Scientist: The target is a DUF6894 domain-containing protein from Hyphomicrobiales.

Target sequence: MPRYFFHARVDGDLIPDREGFELRDADQAWRAATAVAVDLVEGESAGVALSIVIVVDDGAGNIVLEMPVSEAIASLDCPPRSN

Starting antibody Fv, numbered sequentially along each chain: VH: EVQLVESGGGLVQPGGSLRLSCAASGFTDDLPAMHWVRQAPGKGLEWVASIYTVQDDTYYADSVKGRFTISADTSKNTAYLQMNSLRAEDTAVYYCARRDPEKLFPISSGFAYWGQGTLVTVSS VL: DIQMTQSPSSLSASVGDRVTITCRASQSILIFLAWYQQKPGKAPKLLIYSARRLQSGVPSRFSGSRSGTDFTLTISSLQPEDFATYYCQQYFSSLFTFGQGTKVEIK

Structure prediction before any mutation:
Amino acid sequence: MPRYFFHARVDGDLIPDREGFELRDADQAWRAATAVAVDLVEGESAGVALSIVIVVDDGAGNIVLEMPVSEAIASLDCPPRSN
Amino acid sequence: EVQLVESGGGLVQPGGSLRLSCAASGFTDDLPAMHWVRQAPGKGLEWVASIYTVQDDTYYADSVKGRFTISADTSKNTAYLQMNSLRAEDTAVYYCARRDPEKLFPISSGFAYWGQGTLVTVSS
Amino acid sequence: DIQMTQSPSSLSASVGDRVTITCRASQSILIFLAWYQQKPGKAPKLLIYSARRLQSGVPSRFSGSRSGTDFTLTISSLQPEDFATYYCQQYFSSLFTFGQGTKVEIK
Repeated sequence: MPRYFFHARVDGDLIPDREGFELRDADQAWRAATAVAVDLVEGESAGVALSIVIVVDDGAGNIVLEMPVSEAIASLDCPPRSN
Repeated sequence: EVQLVESGGGLVQPGGSLRLSCAASGFTDDLPAMHWVRQAPGKGLEWVASIYTVQDDTYYADSVKGRFTISADTSKNTAYLQMNSLRAEDTAVYYCARRDPEKLFPISSGFAYWGQGTLVTVSS
Repeated sequence: DIQMTQSPSSLSASVGDRVTITCRASQSILIFLAWYQQKPGKAPKLLIYSARRLQSGVPSRFSGSRSGTDFTLTISSLQPEDFATYYCQQYFSSLFTFGQGTKVEIK
């Protein structure tokens, strides 16, 4: 399985994931990043949570996705388009 | 059944050396990380060292930096802690530990698996 | 280094009591905090990860919460098997640190 690294960018500083996690594909990585963002909001003040970006890479230097926590929250209030 | 087993503890004189091993079995990955945590008699837990094998990163507590070296042989699913220039204050039970590799979220980095520990005694 | 200050250092309680243990981080660690239980002669056991997530197999009487840099482990109704020492641990930094521990004793 591919290995993805889930970093958190807080006020421009990167908090690296040094271990990574094996997931089937980038779609599963996107879903995992969404769940991380939800966890951060539930454990943080709204202002701080809104400044956090989940950055996912494939360990080869390729950015697979960047997910601002603010956008993840917005998609929960207006569910992601399924089609 | 997943298991971590430490070995290599024993009695050693100050200034001596000892090598600990942590054998991992039953995990489905190639040992992407391992951590050493120690506990002096009657004291709390102290993190000692970590290795991340995918990116070849190592980290050490200030109390052991320059004296201890963590390493891993992923082909044997084993991590090692080489302890040099040992001191009386290094006397402790040494545990190896790792996160649950089946957790979907990397931020779930709590140590879900622990060995039963190996005792290191540094005494004249 | 991130310091984790745990309180109280010990407490006495009766079966059925609500027990609260606190842990304060010296700086923001977001949700990157775990709670462990340790009984004499045994390895620590993970109870809580991500500040409030219950590890698989841990009874629902255990819960974790966060307010800023203050973290709380609560046992809603203490059971005989809960008499142990409890540790918090931050994993925000690659230089992990533990609290000093809280010993929960039978009254």

Colleague: All structures and outcomes here are computed, with no experimental measurements behind them.

Scientist: Does heavy-chain F105L+P106E+I107V with light-chain S28G help or hurt?

Colleague: It hurts predicted binding. In CDR-H3, Phe105 and Ile107 rest against target Val36, and Pro106 against target Phe6. Leu105 and Glu106 only graze the target, while Val107 loses steady contact. Light-chain position 28 has none either way. Lost hydrophobic packing is the likely cost.

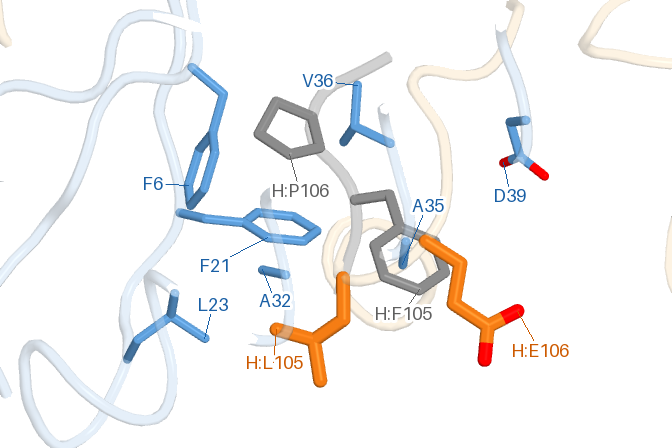
Heavy-chain F105L+P106E near target Phe6, Val36 and Asp39, with old side chains gray, new ones orange and target residues blue. In every panel, a dashed line is a polar contact in that particular model; a bond that most other predictions lack is treated as absent in the text.

Scientist: Is the binder improved by heavy-chain R99G with light-chain L30E?

Colleague: It appears not; predicted binding worsens sharply, with no reliable placement on the target. Heavy-chain Arg99 normally forms a salt bridge with target Glu19 and a hydrogen bond to the Gly20 backbone, which glycine's absent side chain cannot supply. Light-chain Leu30 lies against target Ile52, an unpromising place for a charge. Either mutation could be responsible.

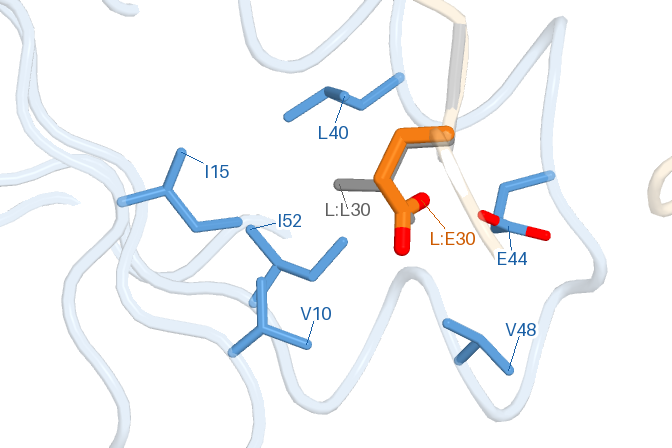
Light-chain L30E, overlaid on the earlier pose, near target Val10, Val48 and Ile52.

Scientist: Would you expect light-chain R52K to bind less well than the current lead?

Colleague: No, I'd expect comparable binding. Arg52 in CDR-L2 forms a salt bridge with target Glu42, which the shorter lysine only brushes. That pairing seems dispensable.

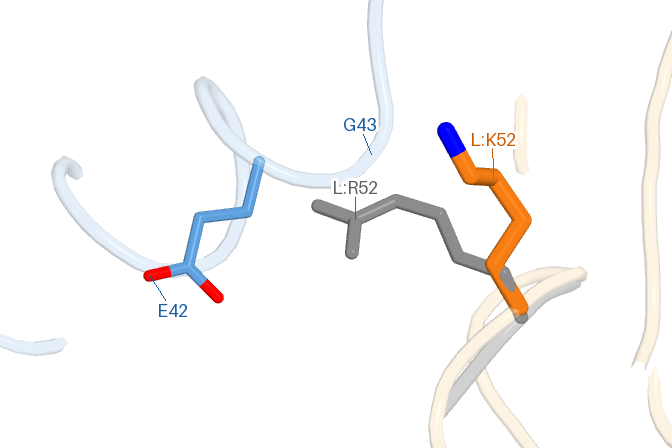
Light-chain R52K beside target Glu42 and Gly43, with the old binder overlaid on the new pose.

Scientist: Does heavy-chain R98S with light-chain F92Y make the association less stable?

Colleague: No, predicted stability is about the same. Serine gives up Arg98's salt bridge to target Glu19, though the heavy-chain Ala33 backbone gains a hydrogen bond there, perhaps compensating. Light-chain Tyr92 sits against target Ile15 as phenylalanine does.

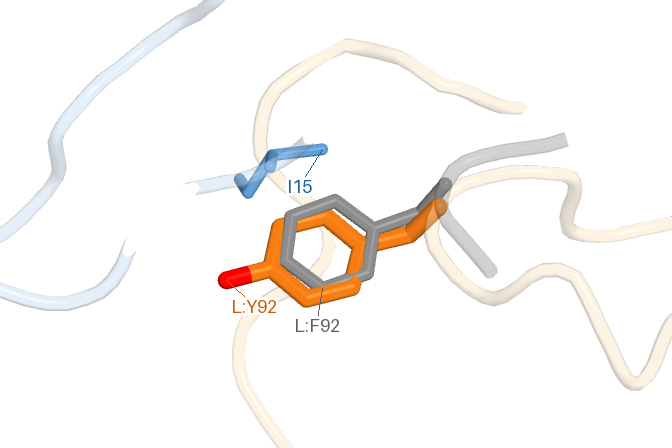
Light-chain F92Y beside target Ile15.

Scientist: How would you describe the impact of heavy-chain Y52A+K103E?

Colleague: Negative, the predictions suggest. Tyr52 in CDR-H2 lies against target Arg18 and Glu19, whereas alanine reaches only Arg18. Heavy-chain position 103 skims target Phe21 with either charge. Losing the ring may matter, but the charge reversal could contribute.

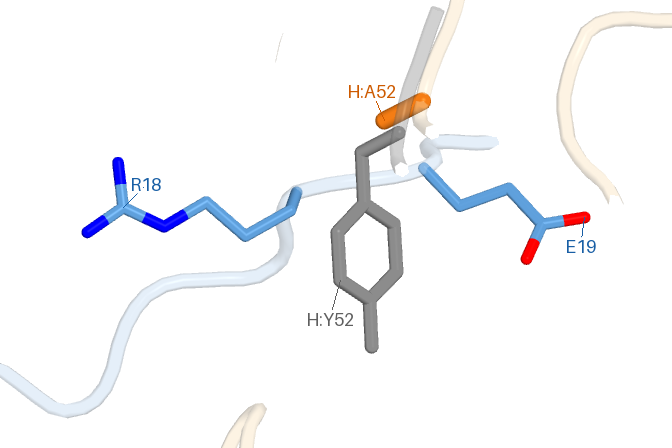
Heavy-chain Y52A beside target Arg18 and Glu19.

Scientist: With heavy-chain D29L+A33L+P106S and light-chain I31D, would binding remain the same?

Colleague: No, it is predicted to fall steeply, and the binder finds no convincing pose. Heavy-chain Asp29 only grazes target Arg3, but Ala33 fits against target Glu19, where leucine may crowd it, and Pro106 touches target Phe6. Light-chain Ile31 contacts target Asp39 and Leu40, so aspartate could introduce repulsion. The individual effects cannot be separated.

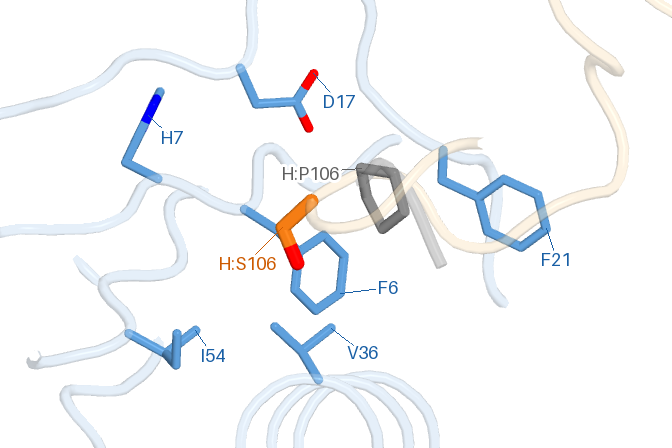
Heavy-chain P106S, overlaid on the earlier pose, near target Phe6, Asp17 and Phe21.

Scientist: Does heavy-chain A33R+Y52D help or hurt?

Colleague: It hurts badly in the prediction, leaving no trustworthy pose. Both original residues press against target Glu19. Arginine offers a complementary charge but may not fit alanine's space, while aspartate replaces a ring with a charge that could repel Glu19.

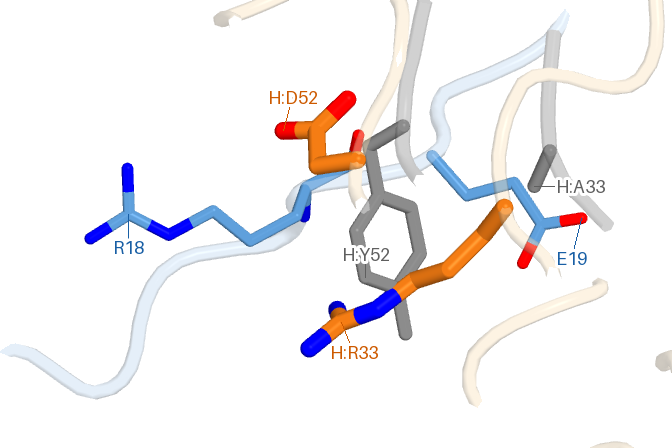
Heavy-chain A33R+Y52D near target Arg18 and Glu19.

Scientist: Is the binder improved by heavy-chain P32G?

Colleague: It appears not; predicted binding hardly changes. Pro32 in CDR-H1 contacts target Arg3 and Glu19, while glycine merely brushes Glu19. Heavy-chain Arg98 also loses its salt bridge, again without evident cost.

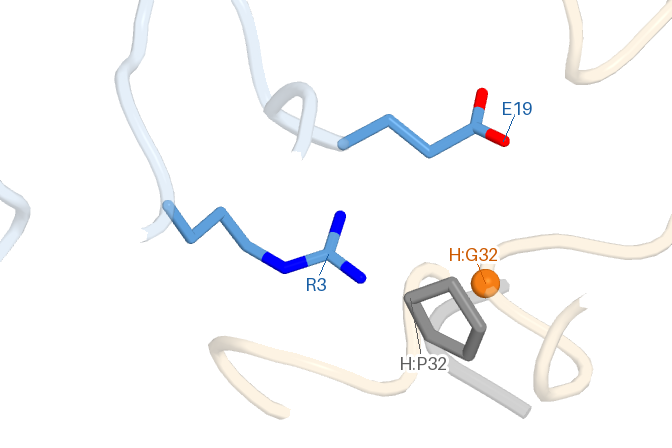
Heavy-chain P32G beside target Arg3 and Glu19.

Scientist: Is heavy-chain Y52I expected to bind less well than the current lead?

Colleague: Yes, its predicted binding is weaker. Isoleucine still touches target Arg18 and Glu19, so those contacts alone don't explain it. Nearby, heavy-chain Pro32 and Arg98 lose Glu19, while Val54 and Gln55 gain contacts. Tyrosine's flat ring may suit this surface better than a branched side chain.

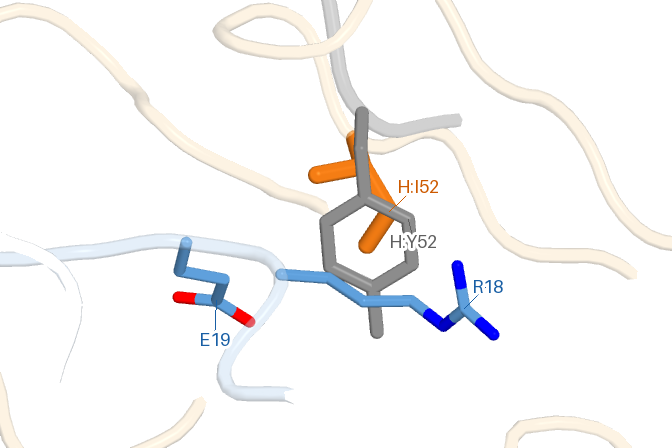
Heavy-chain Y52I beside target Arg18 and Glu19.

Scientist: Does heavy-chain Y59F with light-chain L30F make the association less stable?

Colleague: No, it is predicted to become more stable, and this candidate becomes the current lead. Heavy-chain Phe59 stays against target Arg18 but loses tyrosine's hydrogen bond. In CDR-L1, Phe30 extends leucine's contact with target Ile52 to Val10, Val48 and Ser51. The pose shifts, bringing heavy-chain Phe105 onto target Phe6. Fuller coverage of the hydrophobic patch plausibly helps, though neither mutation appears alone.

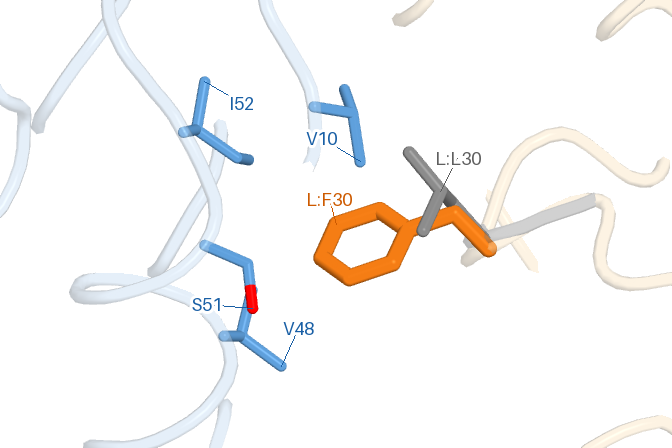
Light-chain L30F among target Val10, Val48, Ser51 and Ile52, with the old binder overlaid on the new pose.

Scientist: What is the impact of heavy-chain V54L?

Colleague: Negligible, according to the prediction. Valine touches target Arg3 and Phe5; leucine keeps Phe5 and exchanges Arg3 for Glu19, which heavy-chain Tyr52 stops contacting. It looks like an even trade.

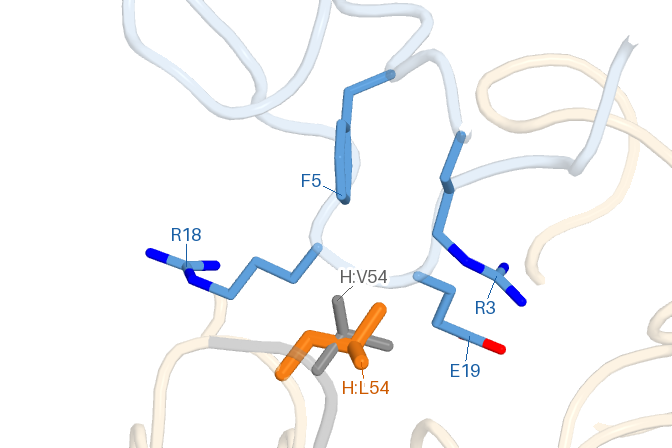
Heavy-chain V54L near target Arg3, Phe5, Arg18 and Glu19.

Scientist: If heavy-chain D57L were the only difference from the current lead, would binding remain the same?

Colleague: Yes, roughly, as modelled. Aspartate's salt bridge with target Arg18 gives way to leucine packing against it, with some CDR-H3 contacts rearranging. Arginine's long side chain can apparently accept either partner.

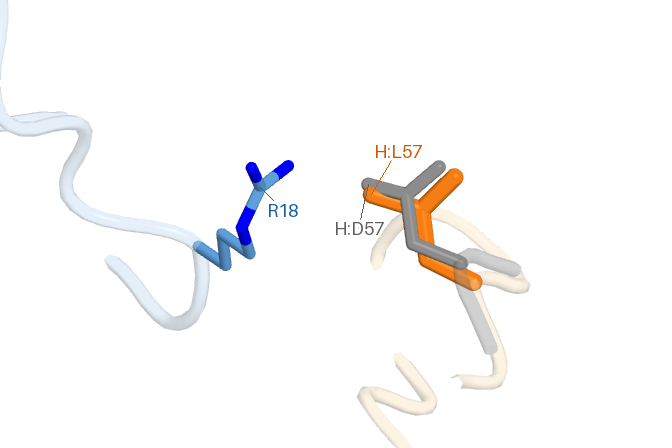
Heavy-chain D57L beside target Arg18.

Scientist: Does heavy-chain I107A help or hurt?

Colleague: Neither, in the prediction. Isoleucine now rests on target Leu40, and alanine makes no lasting contact, so that packing seems to contribute little in this pose.

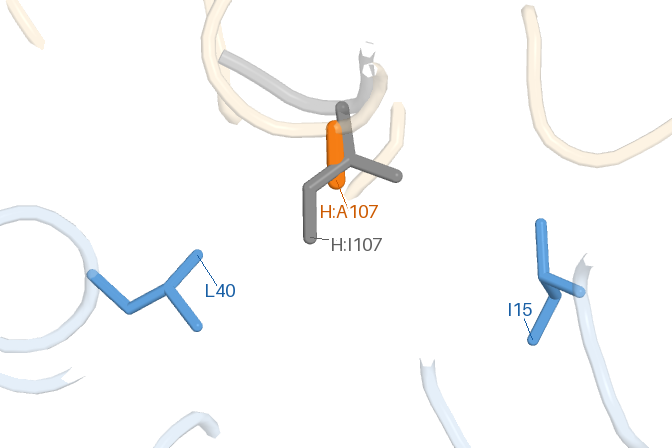
Heavy-chain I107A near target Ile15 and Leu40.

Scientist: Is the binder improved by heavy-chain P106R?

Colleague: It appears so; predicted binding improves, making this the current lead. Proline now lies against target Asp17. Arginine reaches target Glu19, forming a salt bridge, and hydrogen-bonds to the Gly20 backbone. Heavy-chain Arg99 loses its packing on Glu19, while Ile107 gains target His7 and Asp17. A long, positive hydrogen-bond donor seems well matched to this acidic loop.

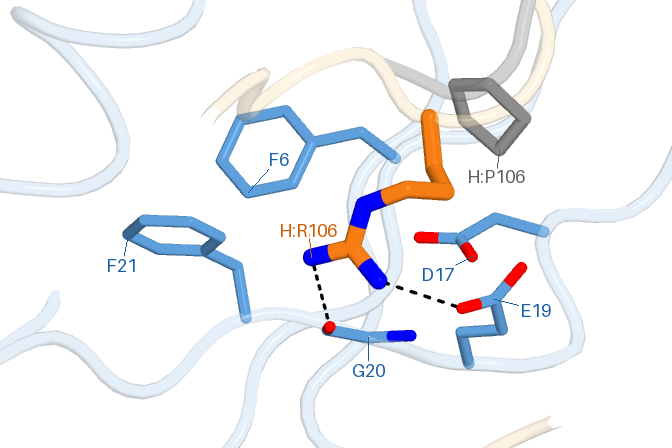
Heavy-chain P106R near target Asp17, Glu19, Gly20 and Phe21.

Scientist: Would you expect heavy-chain F59L+E102L+F105P+S108N to bind less well than the current lead?

Colleague: No, I'd expect better binding, and all four mutations are kept. Leu59 loosens the contact with target Arg18, and position 102 only skims target Phe21 before and after. Pro105 trades phenylalanine's contacts with target Phe6 and Leu40 for Asp39, retaining Val36. Where serine had no steady partner, Asn108 hydrogen-bonds to target Asp39 and leans on Leu40. Heavy-chain Leu104 also gains target Val36. CDR-H3 may fit the helix better, but no single mutation can take the credit.

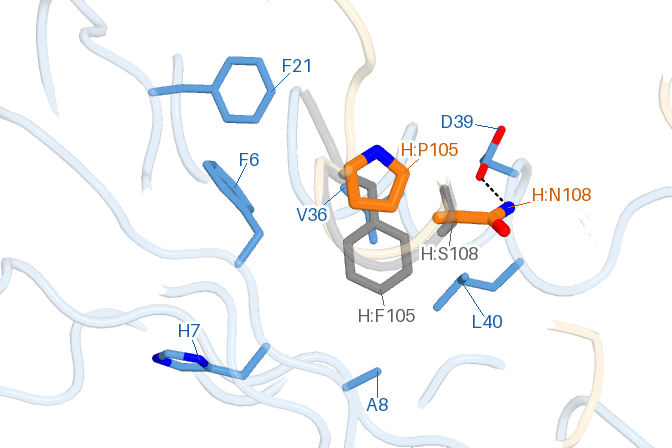
Heavy-chain F105P+S108N near target Phe6, Val36, Asp39 and Leu40.

Scientist: Which design is best overall?

Colleague: That last candidate, predicted to bind far better than the start, with a confidently modelled interface. It carries heavy-chain Y59L+E102L+F105P+P106R+S108N and light-chain L30F.

Final sequence: VH: EVQLVESGGGLVQPGGSLRLSCAASGFTDDLPAMHWVRQAPGKGLEWVASIYTVQDDTLYADSVKGRFTISADTSKNTAYLQMNSLRAEDTAVYYCARRDPLKLPRINSGFAYWGQGTLVTVSS VL: DIQMTQSPSSLSASVGDRVTITCRASQSIFIFLAWYQQKPGKAPKLLIYSARRLQSGVPSRFSGSRSGTDFTLTISSLQPEDFATYYCQQYFSSLFTFGQGTKVEIK

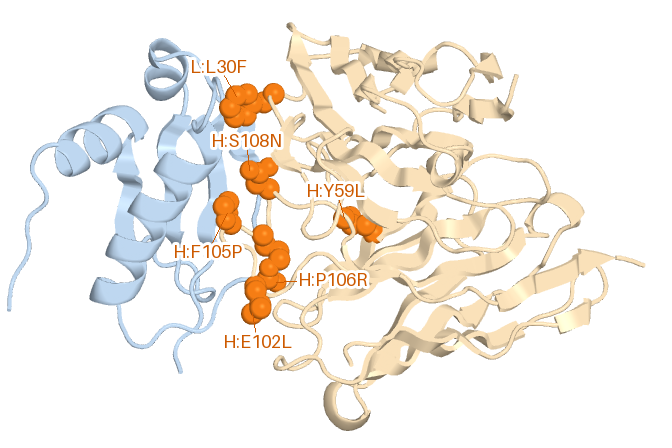
The final complex, with the target pale blue, the binder pale orange and side chains that differ from the start as orange spheres.

Scientist: What does this target want from a binder?

Colleague: At target Arg18, Glu19 and Gly20, the predictions favor arginine at heavy-chain 106 and tyrosine at 52, with small Ala33 and Arg99 probably worth preserving. They favor hydrophobic coverage too: light-chain Phe30 over target Val10, Val48 and Ile52, and heavy-chain Leu104 against target Phe6, Phe21 and Val36. Target Asp39, Glu42 and Glu44 take positive or hydrogen-bonding partners, including heavy-chain Lys103 and Asn108 and light-chain Arg53 and Arg66.

Heavy-chain 32, 54, 57, 98 and 107 and light-chain 52 and 92 tolerate the substitutions tried. The predictions disfavor replacing heavy-chain Tyr52. They also caution against bulk at heavy-chain 33 and acidic residues at heavy-chain 106 or light-chain 30 and 31, although that evidence comes only from combined mutations.